# Side-chain changes in a nanobody against a Chloroflexota protein

The starting design was a nanobody modelled with all three complementarity-determining regions (CDRs) against the strands and loops of its target, a 3-keto-disaccharide hydrolase domain-containing protein from Chloroflexota. Every structure and binding outcome described here was computed rather than measured.

Target sequence: MQNDISINVEATKAGGPDDNEFGVICRYQDSDNFYYLFITSDGHAGIFMFKNNEGTLLTGDALISSDAIKQGAATNSIRADCAGSTLTLYANNQQIASVTDSSFSSGDVGLIAAANETPGVDILFDNFIVFKAGY

Starting design: QVQLVETGGGLVQPGGSLKLSCAASGSFFGHSTMGWYRQAPGKQRELVATMSSRGSIKSEDSVKGRFTISRDNAKNTVYLQMNSLKPEDTAVYYCNAERNIVEYRSYWGQGTQVTVSS

This is the structural model for those sequences.
């Protein structure tokens, strides 16, 4: 079975604060165990792991700032490659981050949006497509 | 597991200062909104201040300018610096951490007593 995938989606912030997070989940096993690859509407990105309900930002001590991310009420193309032990995040066809982690080798995929302080984040996802890696 | 441990409470005279600390484990670093709440006898628990994972601060109006929330991510610790203390600040102060990804989860410490003697 193929556990190596590339997840592609167009994400539009339709409402709420720019202090948010949205993107894709891969290798989802349950609510305490998954990878989360995301961008923010204020121009940041990260790759995060929940393992037994303990969170780790795999991309470092702080979120990555990138000019490739369109801020505010904008549409961003998000791609996440979850292949082998390598997790790679792209925004608007530019690689933002690539990290290695071996905690999870299989699981489901998903889409997610989260607010930090202010509720009401509204993200419209379109053109959600999952490919097998290597094609 | 997420565990929260508050320290720094005590007895202080009006006008005095205290600094509360809350040591956290687990998902505290990077993806939790951290907060301080207080509960006076016979009252409901109320917000004092919160800080998002990105550093955005929200404070109750009655403590603005007197209380400052801060965090030290290297020590997984959130602080509440309390200055110009008043008798109405007397309460048990609780640390809170909130997770809003996938499932909402809320974690509370056991609290630390702050007493401002009149």
């Amino acid at each position: 079975m193929q556990n190596d995938i590339s997840i592609n989606v167009e994400a539009t912030k339709a409402g709420g604060p720019d202090d948010n997070e949205f993107g894709v989940i891969c290798r989802y096993q349950d609510s305490d165990n998954f990878y989360y690859l995301f961008i923010t509407s204020d121009g940041h990105a990260g790759i995060f792991m929940f393992k037994n309900n303990e969170g780790t930002l795999l991309t470092g001590d702080a979120l990555i700032s990138s000019d490739a991310i369109k801020q505010g009420a904008a549409t961003n193309s998000i791609r996440a490659d979850c292949a082998g032990s390598t997790l790679t995040l792209y925004a608007n066809n530019q690689q933002i981050a690539s990290v290695t982690d071996s905690s999870f080798s299989s699981g489901d995929v998903g889409l997610i949006a989260a607010a930090n302080e202010t509720p009401g984040v509204d993200i419209l996802f379109d053109n959600f497509i999952v490919f097998k890696a290597g094609y | 597991q997420v565990q929260l441990v508050e320290t720094g409470g005590g007895l202080v005279q009006p006008g005095g200062s205290l600094k509360l600390s809350c040591a956290a484990s687990g998902s505290f670093f990077g993806h939790s909104t951290m907060g301080w709440y207080r509960q006076a006898p016979g009252k409901q628990r109320e917000l004092v201040a919160t800080m998002s994972s990105r550093g955005s601060i929200k404070s109750e109006d009655s403590v603005k300018g007197r209380f400052t929330i801060s965090r030290d991510n290297a020590k997984n610790t959130v602080y509440l610096q309390m200055n110009s203390l008043k008798p109405e600040d007397t309460a048990v102060y609780y640390c809170n951490a909130e997770r809003n990804i996938v499932e909402y989860r809320s974690y509370w410490g056991q609290g630390t007593q702050v007493t401002v003697s009149s």

Residues are numbered sequentially along each chain, without an antibody numbering scheme. In CDR1, H31 met target E21, F38 and F48. In CDR2, R54 paired with target D19 and D42. CDR3 placed I101 and V102 on a hydrophobic patch around target F34 and I112, while its R99, E103, R105 and Y107 engaged the polar cluster of target S31, D32 and N53. Each mutant was made from, and compared with, the best design up to that point, called the working design.

## 1. I57H and R105M

I57 in CDR2 grazed target E117, while R105 in CDR3 formed a salt bridge with target D32 and hydrogen bonds with S31 and N53. Predicted binding was reduced, and both changes were dropped. The mutant could not be placed reliably. Methionine's lack of charge and side-chain hydrogen-bond donors offered a plausible explanation, although I57H may have contributed.

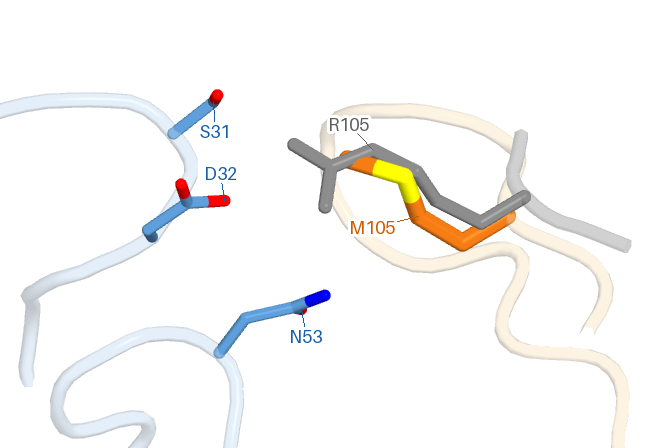
R105M is shown with the old side chain in gray, the new one in orange, and target S31, D32 and N53 in blue. Only one of the repeated predictions is pictured each time, with dashes for its possible hydrogen bonds; the text follows the consensus of the predictions, so the two can differ.

## 2. S52F

S52 in CDR2 lay just within reach of target D19, N116 and E117. The predicted effect was positive, and F52 entered the working design. Its ring rested against target N116 and E117, and binder S56 gained a hydrogen bond to that glutamate. In this background, the closer fit to the loop probably helped.

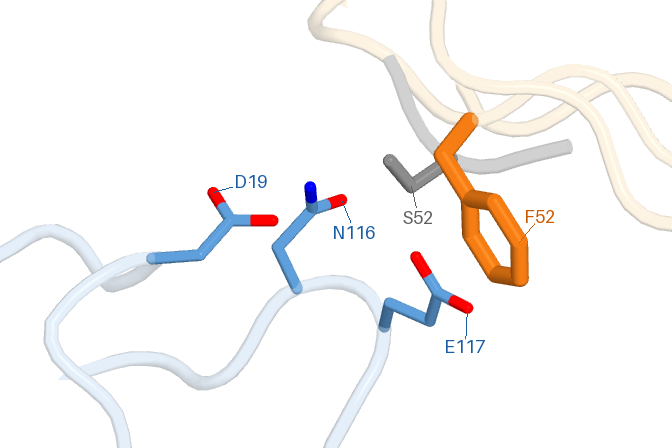
S52F is shown beside target D19, N116 and E117.

## 3. R54G and V102R

Binder R54 formed salt bridges with target D19 and D42, hydrogen-bonded to H44 and leaned on L63. Binder V102 lay against target S31 and F34. Predicted binding was greatly reduced, so neither change was kept. No dependable pose emerged. Removing a charge from acidic partners and introducing one beside a hydrophobic patch could each have been costly.

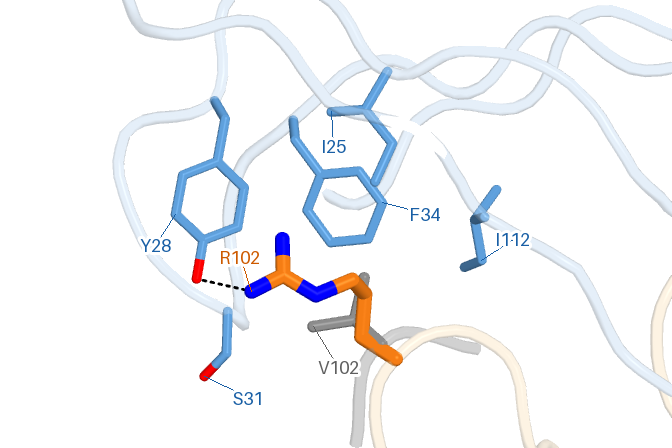
V102R is shown with target I25, Y28, S31, F34 and I112.

## 4. R54V

Here only the CDR2 arginine contacting target D19, D42, H44 and L63 was replaced. The change had a negative predicted effect and was discarded. The mutant's position on the target was uncertain, but a short, neutral valine presumably could not replace arginine's salt bridges.

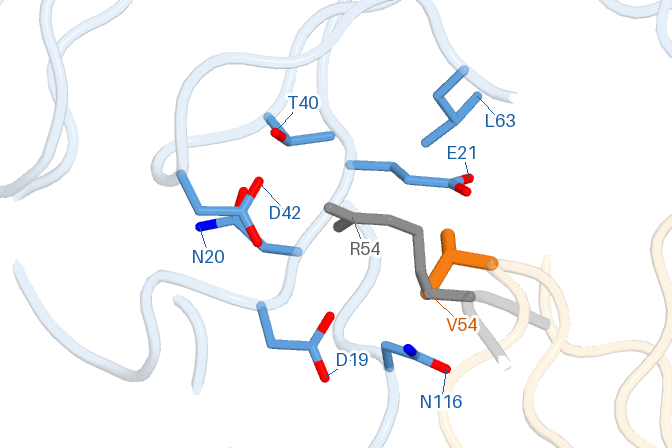
R54V appears among target residues including D19, D42 and L63.

## 5. F29L and F52Y

F29 in CDR1 brushed target G55, and binder F52 rested on target N116 and E117. Predicted binding was essentially unchanged, and the working design stood. L29 made no consistent contact, while Y52 still lay against target E117. Unless their effects cancelled, both changes were apparently tolerated.

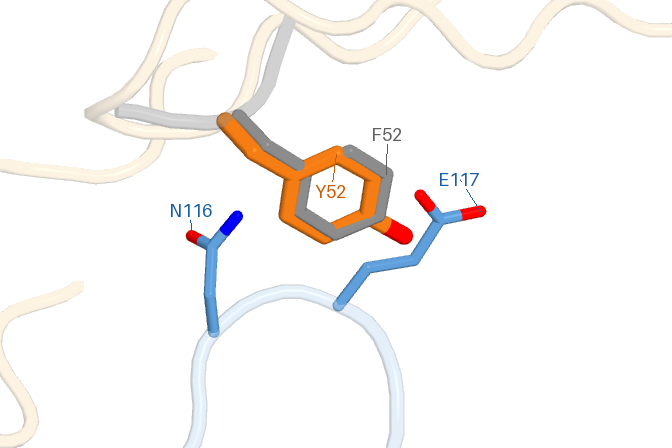
F52Y is shown next to target N116 and E117.

## 6. F52I

This change exchanged the CDR2 ring lying on target N116 and E117 for a branched aliphatic side chain. The predicted effect was negative, and F52 stayed. I52 still touched target E117, but binder S56 lost its hydrogen bond there, and binder I101 lost contact with target F34. Branching close to the backbone may have disturbed how the loops sat.

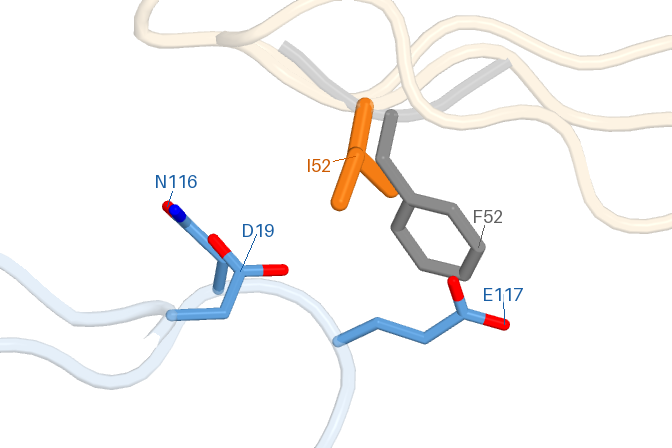
F52I is drawn with target D19, N116 and E117.

## 7. V102S and E103Y

In CDR3, V102 touched target S31 and F34, while E103 lay against that serine and hydrogen-bonded to it. Together the changes reduced predicted binding and were set aside. S102 retained only target F34. Y103 touched target S31 but hydrogen-bonded to D32 instead, and binder R105 lost its bond to target N53. Either less hydrophobic contact or the rearranged polar network could have been responsible.

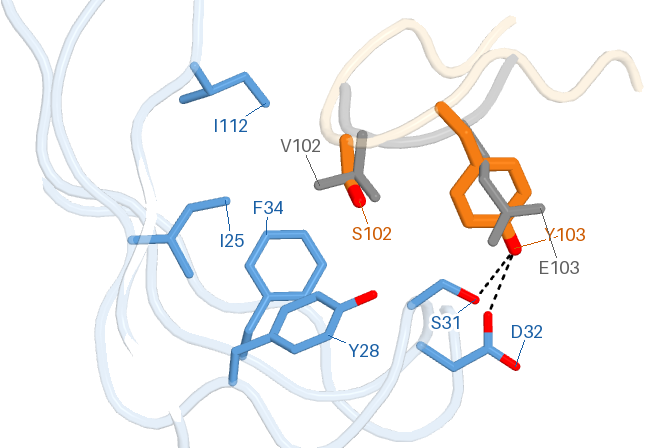
V102S and E103Y appear with target residues including S31, D32, F34 and I112.

## 8. F29N

Binder F29 had only marginal contact with target G55. The predicted effect was about neutral, and the change was not retained. N29 skimmed target F48, L57 and D61, and binder S27 gained hydrogen bonding to the backbone of target G55. These contacts brought no evident benefit, suggesting that position 29 mattered little.

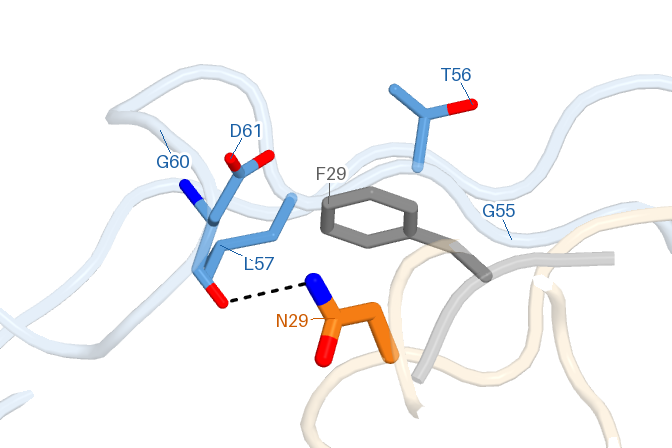
F29N is shown near target G55, T56, L57, G60 and D61.

## 9. G26L and I57T

G26 in CDR1 scarcely reached target E54, and I57 in CDR2 had no stable target contact. Predicted binding was improved, and both changes were carried forward. L26 lightly touched target N52, N53 and E54, while T57 found no lasting partner. These contacts did not explain the gain, and neither change could be credited alone.

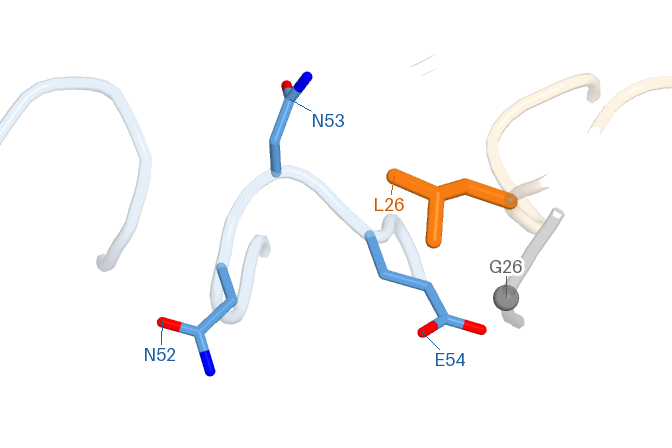
G26L is drawn beside target N52, N53 and E54.

## 10. F52I and V102A

Binder F52 now rested on target E117, and binder V102 on target S31 and F34. The pair was rejected for its negative predicted effect. I52 shifted to target D19 and N116, A102 kept only target F34, and binder S56 lost its bond to target E117. New contacts from binder F28 to target F50 and binder N100 to the target A115 backbone apparently did not compensate. Since F52I had already been unfavorable alone, alanine's share was unclear.

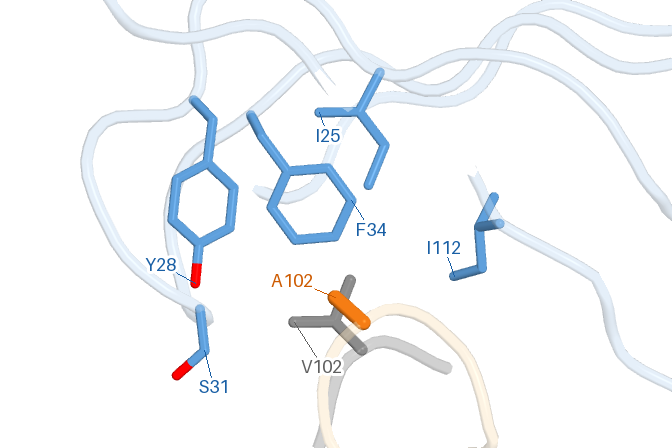
V102A is shown with target I25, Y28, S31, F34 and I112.

## 11. F52S

The original serine replaced the CDR2 ring that lay on target E117. Predicted binding remained roughly unchanged, and the working design kept F52. S52 hydrogen-bonded to target D19 and touched N116. Binder R54 settled against target D19 and T40, and binder F28 against target F50, while hydrogen bonds from binder S53 and R54 to target N116 and H44, respectively, disappeared. This rearrangement may have offset the missing ring, whose advantage seemed to depend on the surrounding sequence.

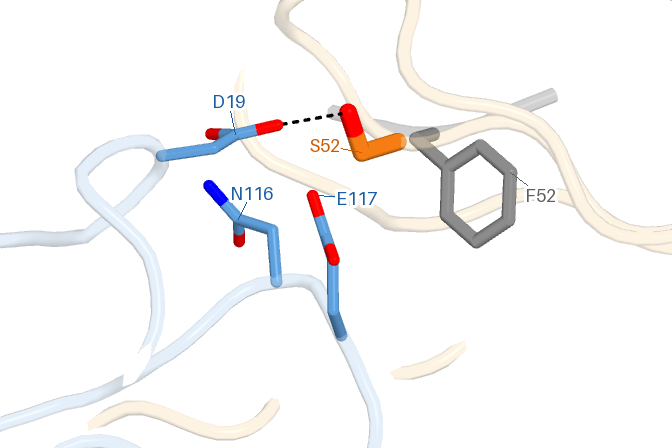
F52S appears beside target D19, N116 and E117.

## 12. R54P

Proline replaced the CDR2 arginine that engaged target D19, D42, H44 and L63. Predicted binding was reduced, and R54 was retained. P54 touched only target N116. Binder H31 gained contact with target F50, and binder R105 lost its bond to target N53. As with valine, the missing salt bridges were the likeliest cause.

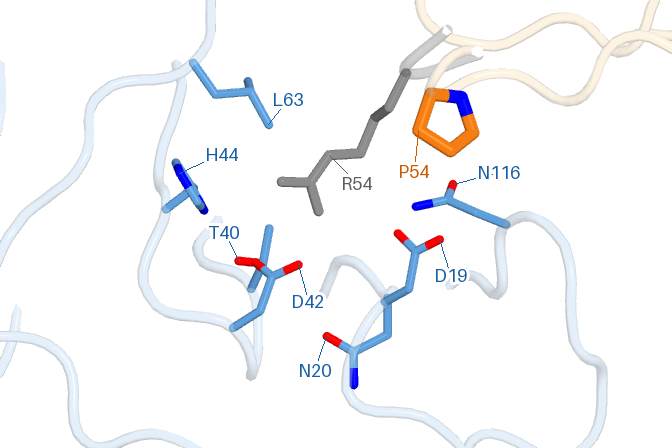
R54P is drawn among target residues including D19, D42, H44, L63 and N116.

## 13. F52Y and E103L

Binder F52 contacted target E117, and binder E103 touched and hydrogen-bonded to target S31. The predicted effect was negative, leaving the working design as it was. Both new residues kept those partners, but leucine could not supply the hydrogen bond, and binder R105 lost its bonds to target S31 and N53. Because tyrosine had seemed tolerable earlier, E103L was the more probable cause.

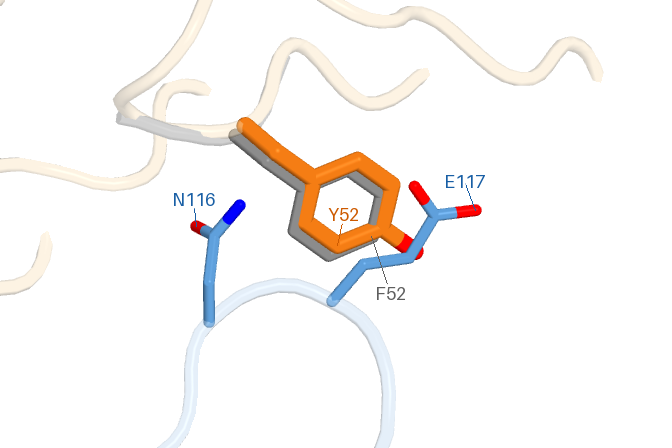
F52Y is shown against target N116 and E117.

## 14. S27A and Y107N

S27 in CDR1 lay against target E54 and shared a backbone hydrogen bond with G55. Y107 in CDR3 hydrogen-bonded to target N53. This mutant showed reduced predicted binding and was dropped. A27 merely grazed target E54, and N107 hardly reached target N53. Asparagine was probably too short, although the loosening of CDR1 could also have mattered.

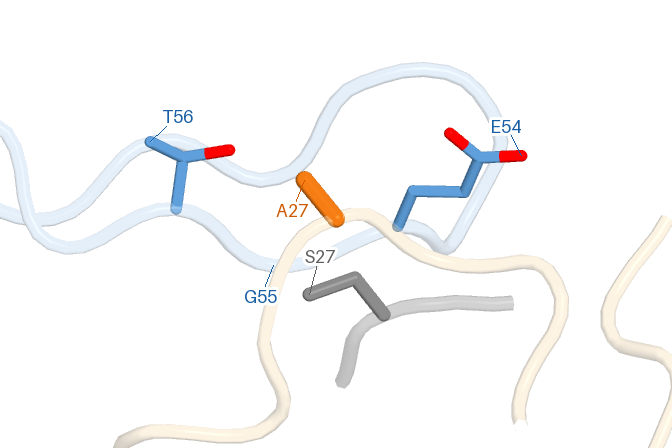
S27A appears with target E54, G55 and T56.

## 15. S53W and I101L

S53 in CDR2 hydrogen-bonded to target N116 through its backbone and side chain, while I101 in CDR3 sat on target Y36, F50 and I112. The predicted effect was positive, and both changes joined the working design. W53 lay across target E21, F38 and L63 and hydrogen-bonded to E21, while L101 kept isoleucine's partners. Binder H31 traded target F38 for F50, and binder R105 lost its bond to target N53. The indole's broad surface and NH donor plausibly suited this partly hydrophobic, partly acidic patch, but neither change was tested alone.

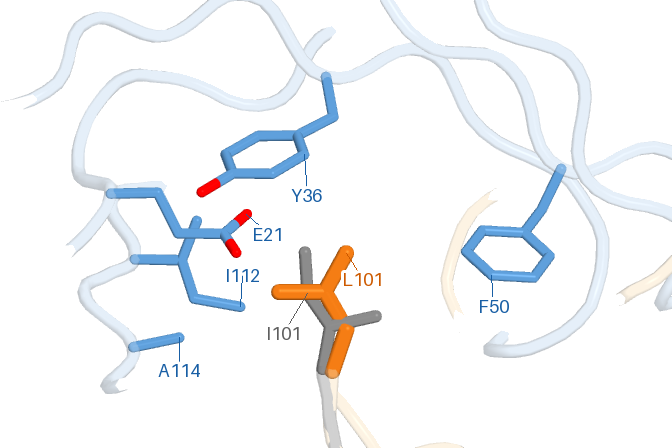
I101L is shown with target E21, Y36, F50, I112 and A114.

## 16. F52S and R105F

Binder F52 lay on target N116 and E117, while binder R105 hydrogen-bonded to target S31 and paired with D32. Predicted binding was sharply reduced, and neither change was adopted. S52 hydrogen-bonded to target N116, and F105 rested on target S31, D32 and N53 without polar bonds. Binder S27 and S56 lost their bonds to target G55 and E117, respectively. F52S had been neutral in an earlier background, so losing the arginine probably mattered more.

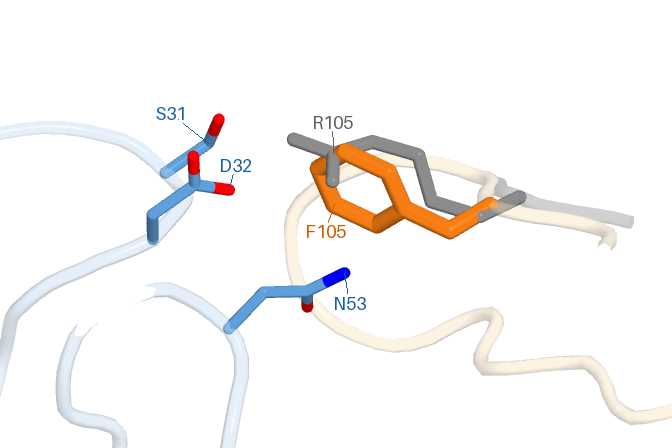
R105F is drawn beside target S31, D32 and N53.

## The final design and what the target favored

Mutant 15 was the best overall, carrying G26L, S52F, S53W, I57T and I101L. Its predicted binding was greatly improved over the start, and its interface was modelled with moderate confidence.

Final design: QVQLVETGGGLVQPGGSLKLSCAASLSFFGHSTMGWYRQAPGKQRELVATMFWRGSTKSEDSVKGRFTISRDNAKNTVYLQMNSLKPEDTAVYYCNAERNLVEYRSYWGQGTQVTVSS

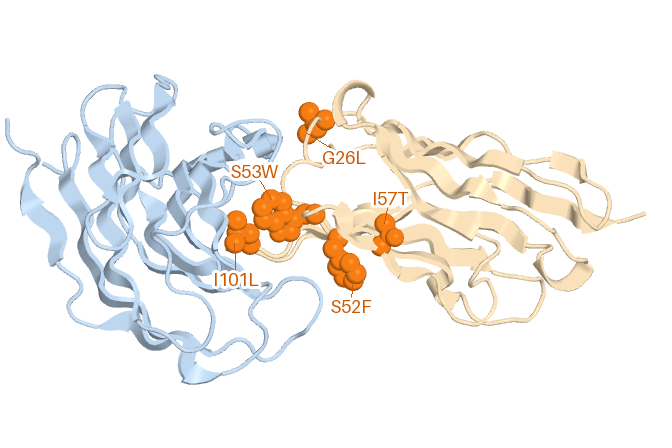
The final complex is shown with the target in pale blue, the binder in pale orange, and side chains that differ from the start as orange spheres.

The predictions favored a hydrophobic center flanked by charged and polar contacts. Aliphatic side chains at binder positions 101 and 102 covered target F34, Y36, F50 and I112, while binder H31 and W53 offered target E21 hydrogen bonds from rings that also met nearby phenylalanines. Arginine suited binder position 54, facing target D19 and D42, and apparently position 105, which joined binder R99 at target D32. Binder E103 and Y107 supplied hydrogen bonds to target S31 and N53. Phenylalanine suited binder position 52, although serine matched it in one background, and position 29 was permissive.

The predictions argued most directly against replacing R54 with a small neutral residue or placing isoleucine at 52. On the weaker evidence of paired changes, they also discouraged hydrophobic replacements at 103 and 105, a smaller or charged residue at 102, and trimming the side chains at 27 and 107.